Side-chain recognition in a minibinder for a DNA transformation protein

The target is a DNA transformation protein from Alphaproteobacteria, or possibly one domain of it.

Target sequence: MSISDADIAFAKELFAPLGGVTHRKMFGGICLYRDGDIFALVSSEGQIYLKALGNVASTMADDGSSQFHNMPYWSLPDSALDDPEAACDLARISMASLS

Starting binder: NPNLSAFEIAIKVLYENGIDDPKKYSDEELLAAFEKTLKSGGYSEEEVKKLFKRYLEEVRAPQ

Predicted complex (target, then binder):
């Protein structure tokens, strides 16, 4: 299965307010970067995951987010998919958890 | 775990070896990362080289 160009465009548009967002395709999914640092994945099925650690990861898990194969990527809540402000706020919080 | 897609395998290799941006690494460094992660996961040398060649073609291709 492979991510569509529409799914790539959707994810990039959703996070565009962050500024400095780039992507890299690999094996039918993508990695999303902000200023050269990976912050998100989009799987081959189109599921968006945010990289998060510590209390942010725990909160996302408690709120029902799924983990990407035991790696520190947690699914973006469905409520954020049509709310770029909310998606970017959570992305900023999740990126801050990495430092 | 044993049913990981190619994408999932690539992300696992990058994560386990602390690689954010594969463009900052040599082909030899990326191969070593693939060998390290995938051989411990039960992949044969031949399988690792096949997956790595496919991965490298995508990472080095113009985007």

All structures and binding outcomes here are computed, and none is measured.

The first variant, I11V/K23W, is predicted to reduce binding. In the parent, I11 on the binder's first helix packs against target L41, F68 and M71, while loop residue K23 lies beside the like-charged target R24. Valine may underfill the hydrophobic site, but the variant has no reliable pose, so the two mutations cannot be judged separately.

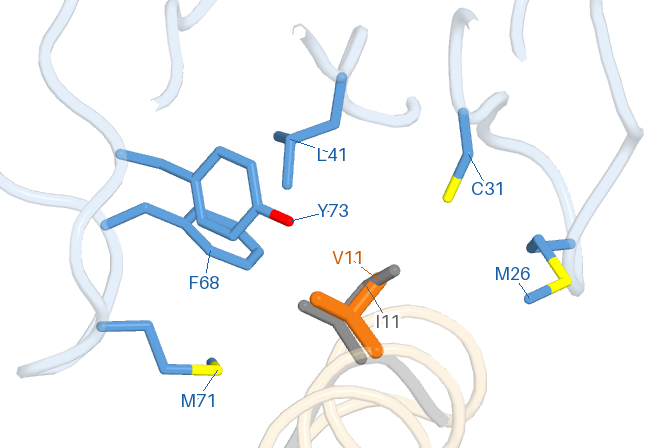
I11V beside target L41, F68 and M71, with the old side chain in gray, the new one in orange and target residues in blue. Dashes in these pictures mark polar contacts in a single prediction; the text counts only contacts that most of the models share.

A6S/L14T/D21F/E58A brings a possible loss of affinity in the model. The parent's A6 and L14 touch target F27 and M26, D21 forms a salt bridge with target R24, and E58, on the third helix, hydrogen-bonds to the target's F27 backbone. The replacements make two nonpolar contacts more polar and remove both carboxylates. No dependable complex emerges to show which matters most.

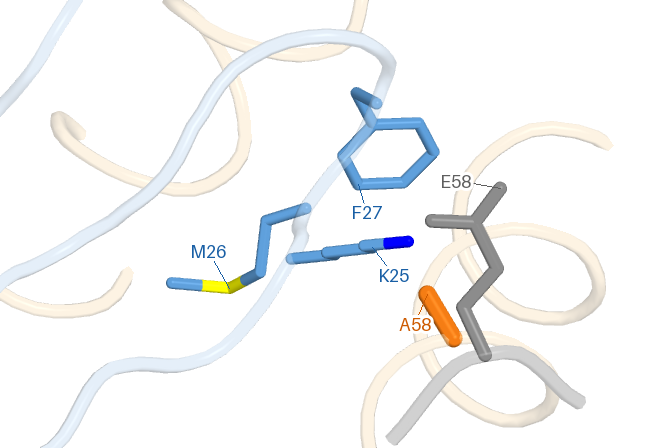
E58A with target K25, M26 and F27.

According to the model, L4T/E8L/Y15I/E58I probably impairs recognition severely. The parent uses L4 and E8 against target H69, and Y15 against target M71 and P72. The variant's placement is uncertain, but leucine and isoleucine cannot reproduce the side-chain hydrogen bonds of E8 to target H69 and of E58 to the target's F27 backbone, which may contribute.

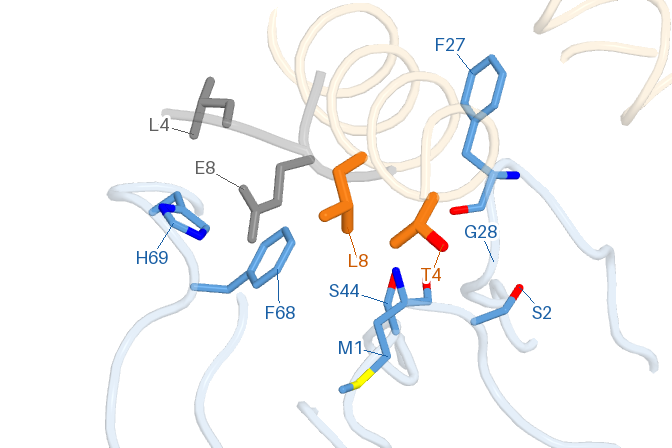
E8L and L4T near target F68 and H69, with the variant overlaid on the parent's pose.

When the binder receives F7M/Y15W/K23P, the predicted outcome is a decline in binding. F7, on the first helix, rests on target M26, G29, I30, L41, V42, S43 and F68. Flexible methionine may fill this broad site less well than a flat ring, although the bulkier tryptophan and the proline's backbone constraint are also candidates. The model cannot place the variant reliably.

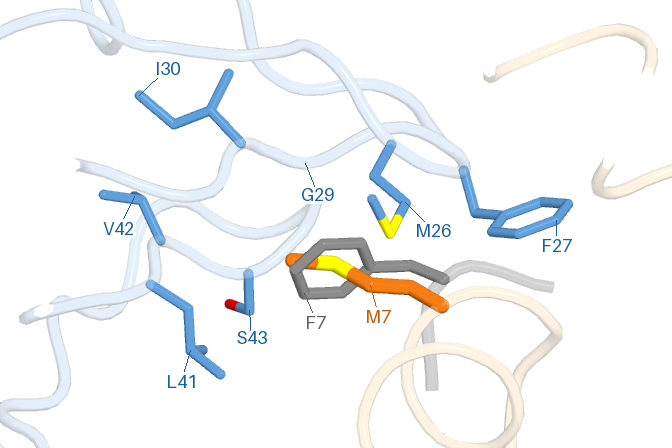
F7M among target M26, G29, I30, L41, V42 and S43.

K12R/Y15F/K23S/E58L falls far below the parent in predicted binding. K12 and Y15 both lean on target M71 in the parent, and their replacements are conservative. E58L again removes the group that bonds to the target's F27 backbone. That is a plausible cost, but without a credible pose the size of the drop is unexplained.

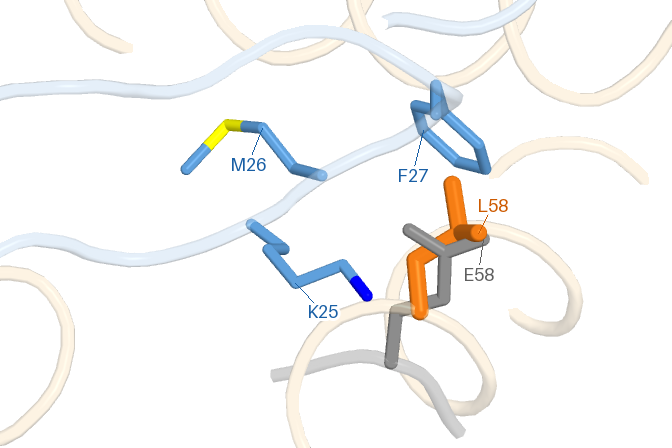
E58L near target K25, M26 and F27, with the variant overlaid on the parent's pose.

In the I11S/P22A variant, the binder's hold on the target is predicted to be weaker. Loop residue P22 only grazes target R24 and Y33, though it may stiffen the binder. The likelier cause, inferred without a trustworthy structure, is the small polar serine facing the nonpolar side chains of target L41, F68 and M71.

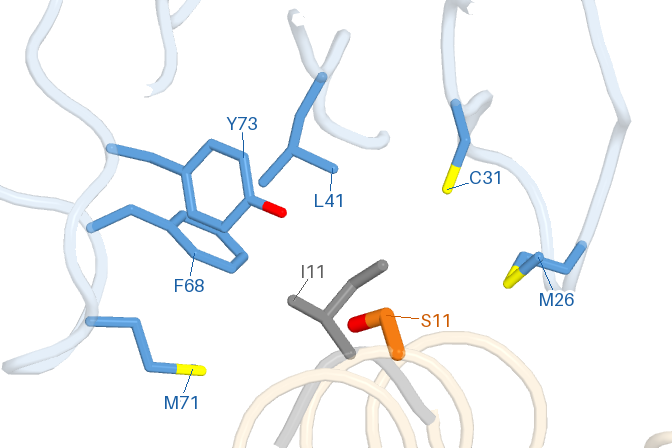
I11S near target L41, F68 and M71, with the variant overlaid on the parent's pose.

I11L/Y55L is expected to reduce binding. Leucine keeps the volume of I11 but branches differently, and at position 55, on the third helix, it replaces a ring that packs against target F27. Greasy character alone evidently does not preserve the modelled fit, though the unresolved pose leaves open which site suffers.

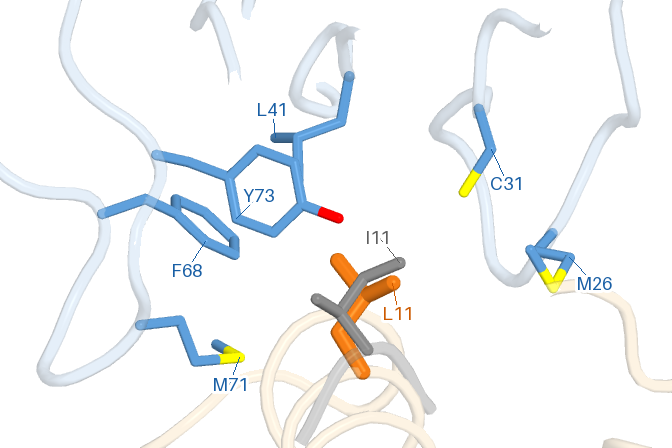
I11L with target L41, F68, M71 and Y73.

For I11V/K23S/E58L, the calculation points to a possible affinity loss. Serine removes the like charge beside target R24, but any benefit may be outweighed by thinner packing at position 11 and the missing hydrogen bond at 58. Again no convincing pose is found, and the starting design remains the parent.

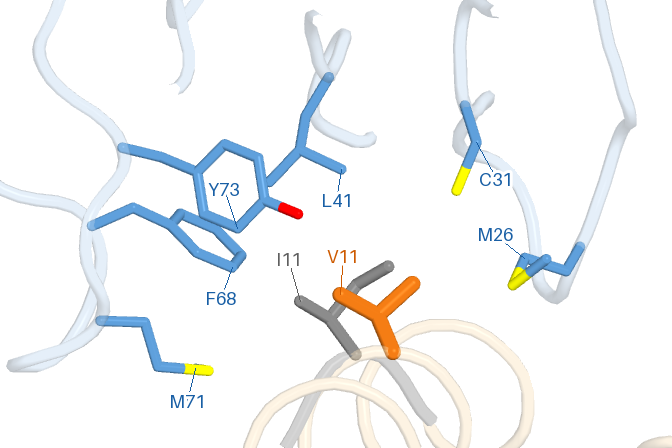
I11V near target L41, F68 and M71, with the variant overlaid on the parent's pose.

In the model, D21N/Y55F/V59I probably enhances recognition. N21 gives up the salt bridge with target R24 and only brushes that region. F55 retains target F27 and adds M26, a nonpolar pair suited to a ring without a hydroxyl. Where V59 had no steady contact, I59 packs on target R24 and hydrogen-bonds to it through the binder's backbone. The gain may come from these third-helix contacts, and all three mutations enter the new parent.

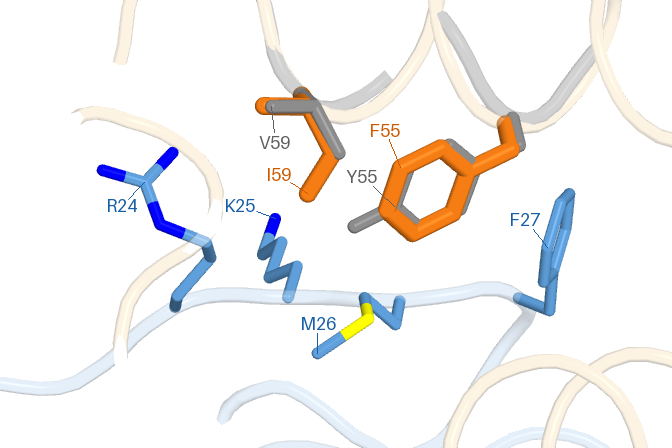
Y55F and V59I with target R24, M26 and F27.

Introducing E8Q/Y15H produces essentially no change in predicted binding. Q8 keeps the packing on target F68 and H69 and the hydrogen bond to H69, suggesting that this contact needs a polar group more than a charge. H15 covers target M71 and P72 as tyrosine did. The parent is retained.

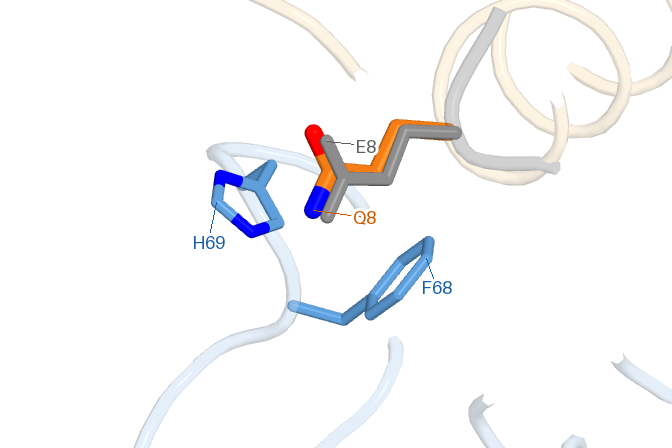
E8Q with target F68 and H69.

F7G/L51K/R54I/E58R ranks far below the parent in computed binding. Glycine strips the ring from the broad site at target L41 and F68 and may destabilize the helix. The other mutations all border target F27, which the binder's L51 grazes, R54 packs against and E58 hydrogen-bonds. Both regions may be disrupted, and no reliable pose results.

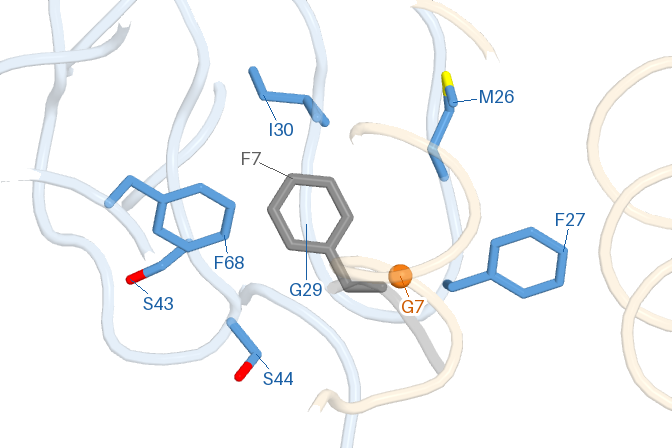
F7G with target M26, F27, G29, I30 and F68.

With I11F/Q63E, the modelled hold on the target is weaker. F11 keeps the isoleucine's partners and also reaches target M26, C31, I38 and Y73, while position 63 barely meets target K25 in either form. However, binder F7 shifts from target I30 toward F27, K12 loses target M71, and I59 stops packing on target R24. The larger ring may gain its contacts by displacing the rest of the binder.

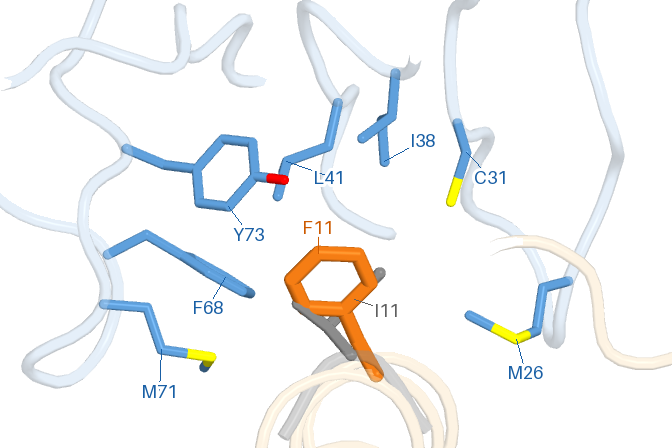
I11F among target M26, C31, I38, L41, F68, M71 and Y73.

L4F/D20I/K24H/F55L is predicted to leave binding about the same. F4 still meets target H69, L55 still packs on target M26 and F27, and binder position 24 still has no steady partner. In the loop, I20 keeps the backbone hydrogen bond to target Y33 and adds packing there, shedding both a repulsion from target D37 and a salt bridge with target K51. Binder N21 gains a hydrogen bond to target R24 as I59 loses its packing on it. These exchanges may cancel, and none is carried forward.

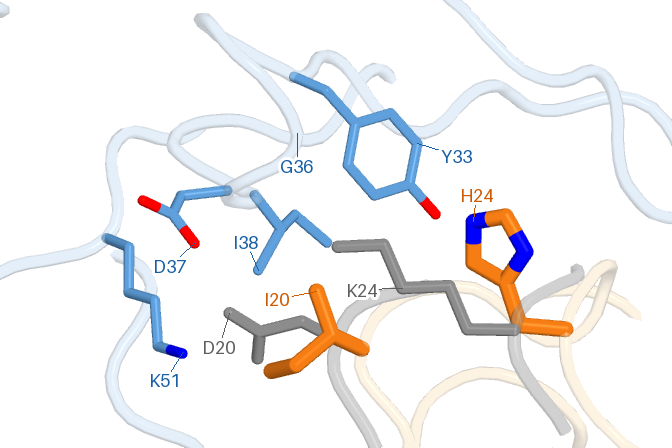
D20I and K24H near target Y33, D37, I38 and K51.

F7D/L51Q/R54Q/E58S signals a possible large loss of affinity in the calculation. Aspartate puts a charge where F7 met a mostly nonpolar surface, which is probably costly. Glutamines alter the packing around target F27, and S58 may be too short to reach that residue's backbone. The model offers no firm pose to separate these effects.

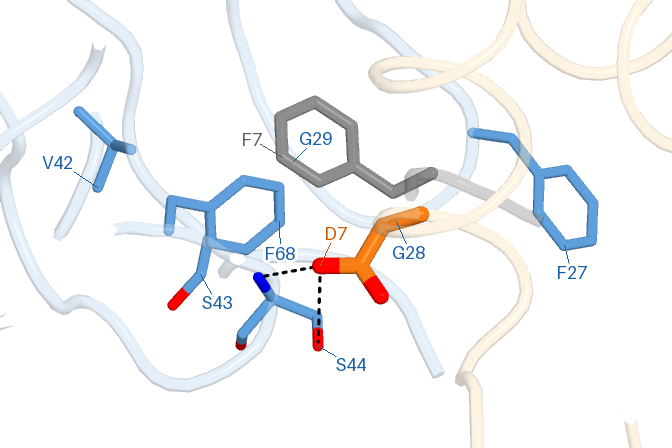
F7D with target F27, G29, V42, S43 and F68.

By the model's account, E58Q/I59V probably improves recognition. Q58 preserves the hydrogen bond to the target's F27 backbone, and its packing moves from M26 to F27. A neutral amide may suit this nonpolar neighborhood better than a carboxylate. V59, the original residue, loses the backbone bond to target R24 but packs on R24 and M26. In the binder's loop, N21 and K24 gain hydrogen bonds to the target's G36 backbone, P22 meets target M26, and K23 stops packing on target R24. This variant becomes the parent.

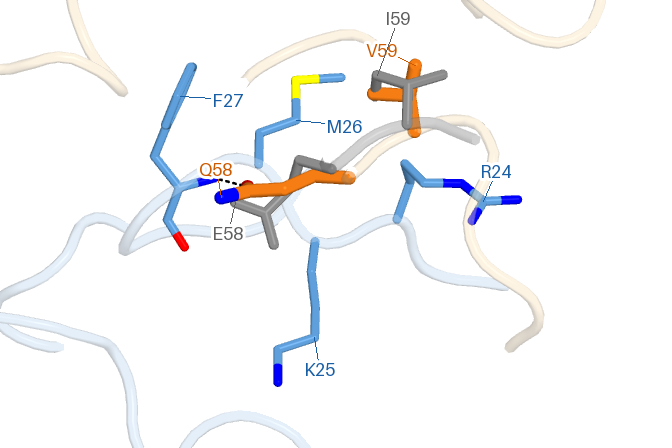
E58Q and I59V with target R24, M26 and F27.

With A6P/Y15A/D20A/V59I, the predicted outcome is an improvement in binding. P6 keeps the contact with target F27, A15 releases target M71 but retains P72, and I59 makes only glancing contacts. D20 sat near the like-charged target D37 and bonded to target Y33 through its backbone, whereas A20 packs on D37 and forms a backbone-to-backbone hydrogen bond with target I38. Binder A10 and I11 gain target M26 as L14 loses it. Less bulk and charge may let the binder settle against this strand, although no mutation is isolated. All four are kept.

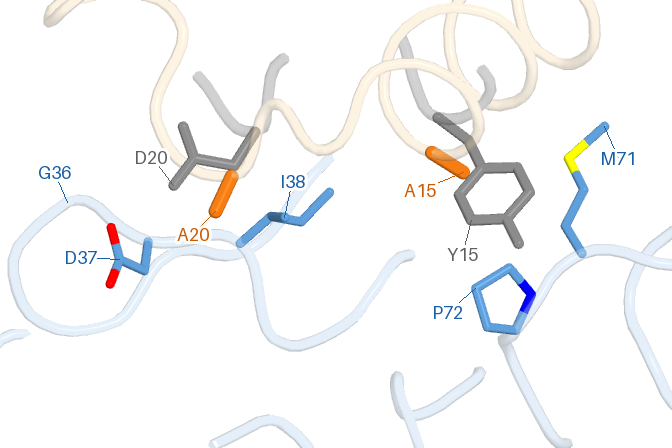
D20A and Y15A with target G36, D37, I38, M71 and P72.

The best design overall carries A6P/Y15A/D20A/D21N/Y55F/E58Q/V59I. It has a confidently modelled interface and is predicted to bind far better than the starting design.

Final binder: NPNLSPFEIAIKVLAENGIANPKKYSDEELLAAFEKTLKSGGYSEEEVKKLFKRFLEQIRAPQ

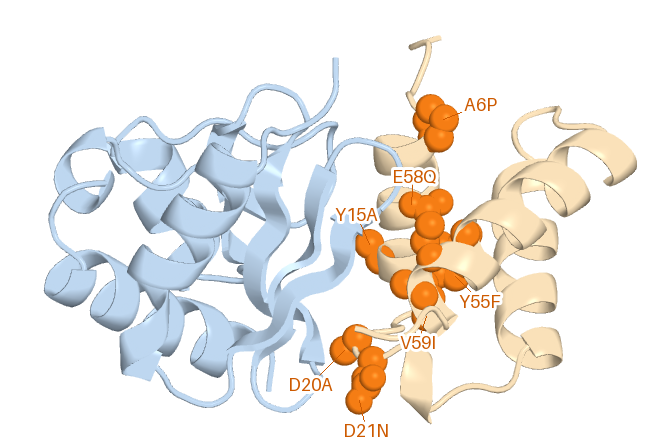
The whole final complex, with the target in pale blue, the binder in pale orange and side chains that differ from the start as orange spheres.

The predictions favor a hydrophobic center, with binder F7 and I11 against target M26, L41 and F68. Every variant altering either fares worse, though always with other mutations, so the apparent needs are a ring at 7 and an isoleucine's size and shape at 11. Target M26 and F27 form an adjoining patch, covered by binder P6, A10, L51, R54 and F55. Position 55 suits a nonpolar side chain, with leucine tolerated in one context.

Around this center, the predictions favor glutamine or glutamate at binder position 8 for target H69, and glutamine at 58 for the target's F27 backbone. Small neutral residues at 20 and 21 suit the backbone of target G36 to I38, and position 15 needs no ring. The changes to avoid, on these predictions, are shrinking or charging the hydrophobic center, crowding position 11, and placing aliphatic, short or basic side chains at 58.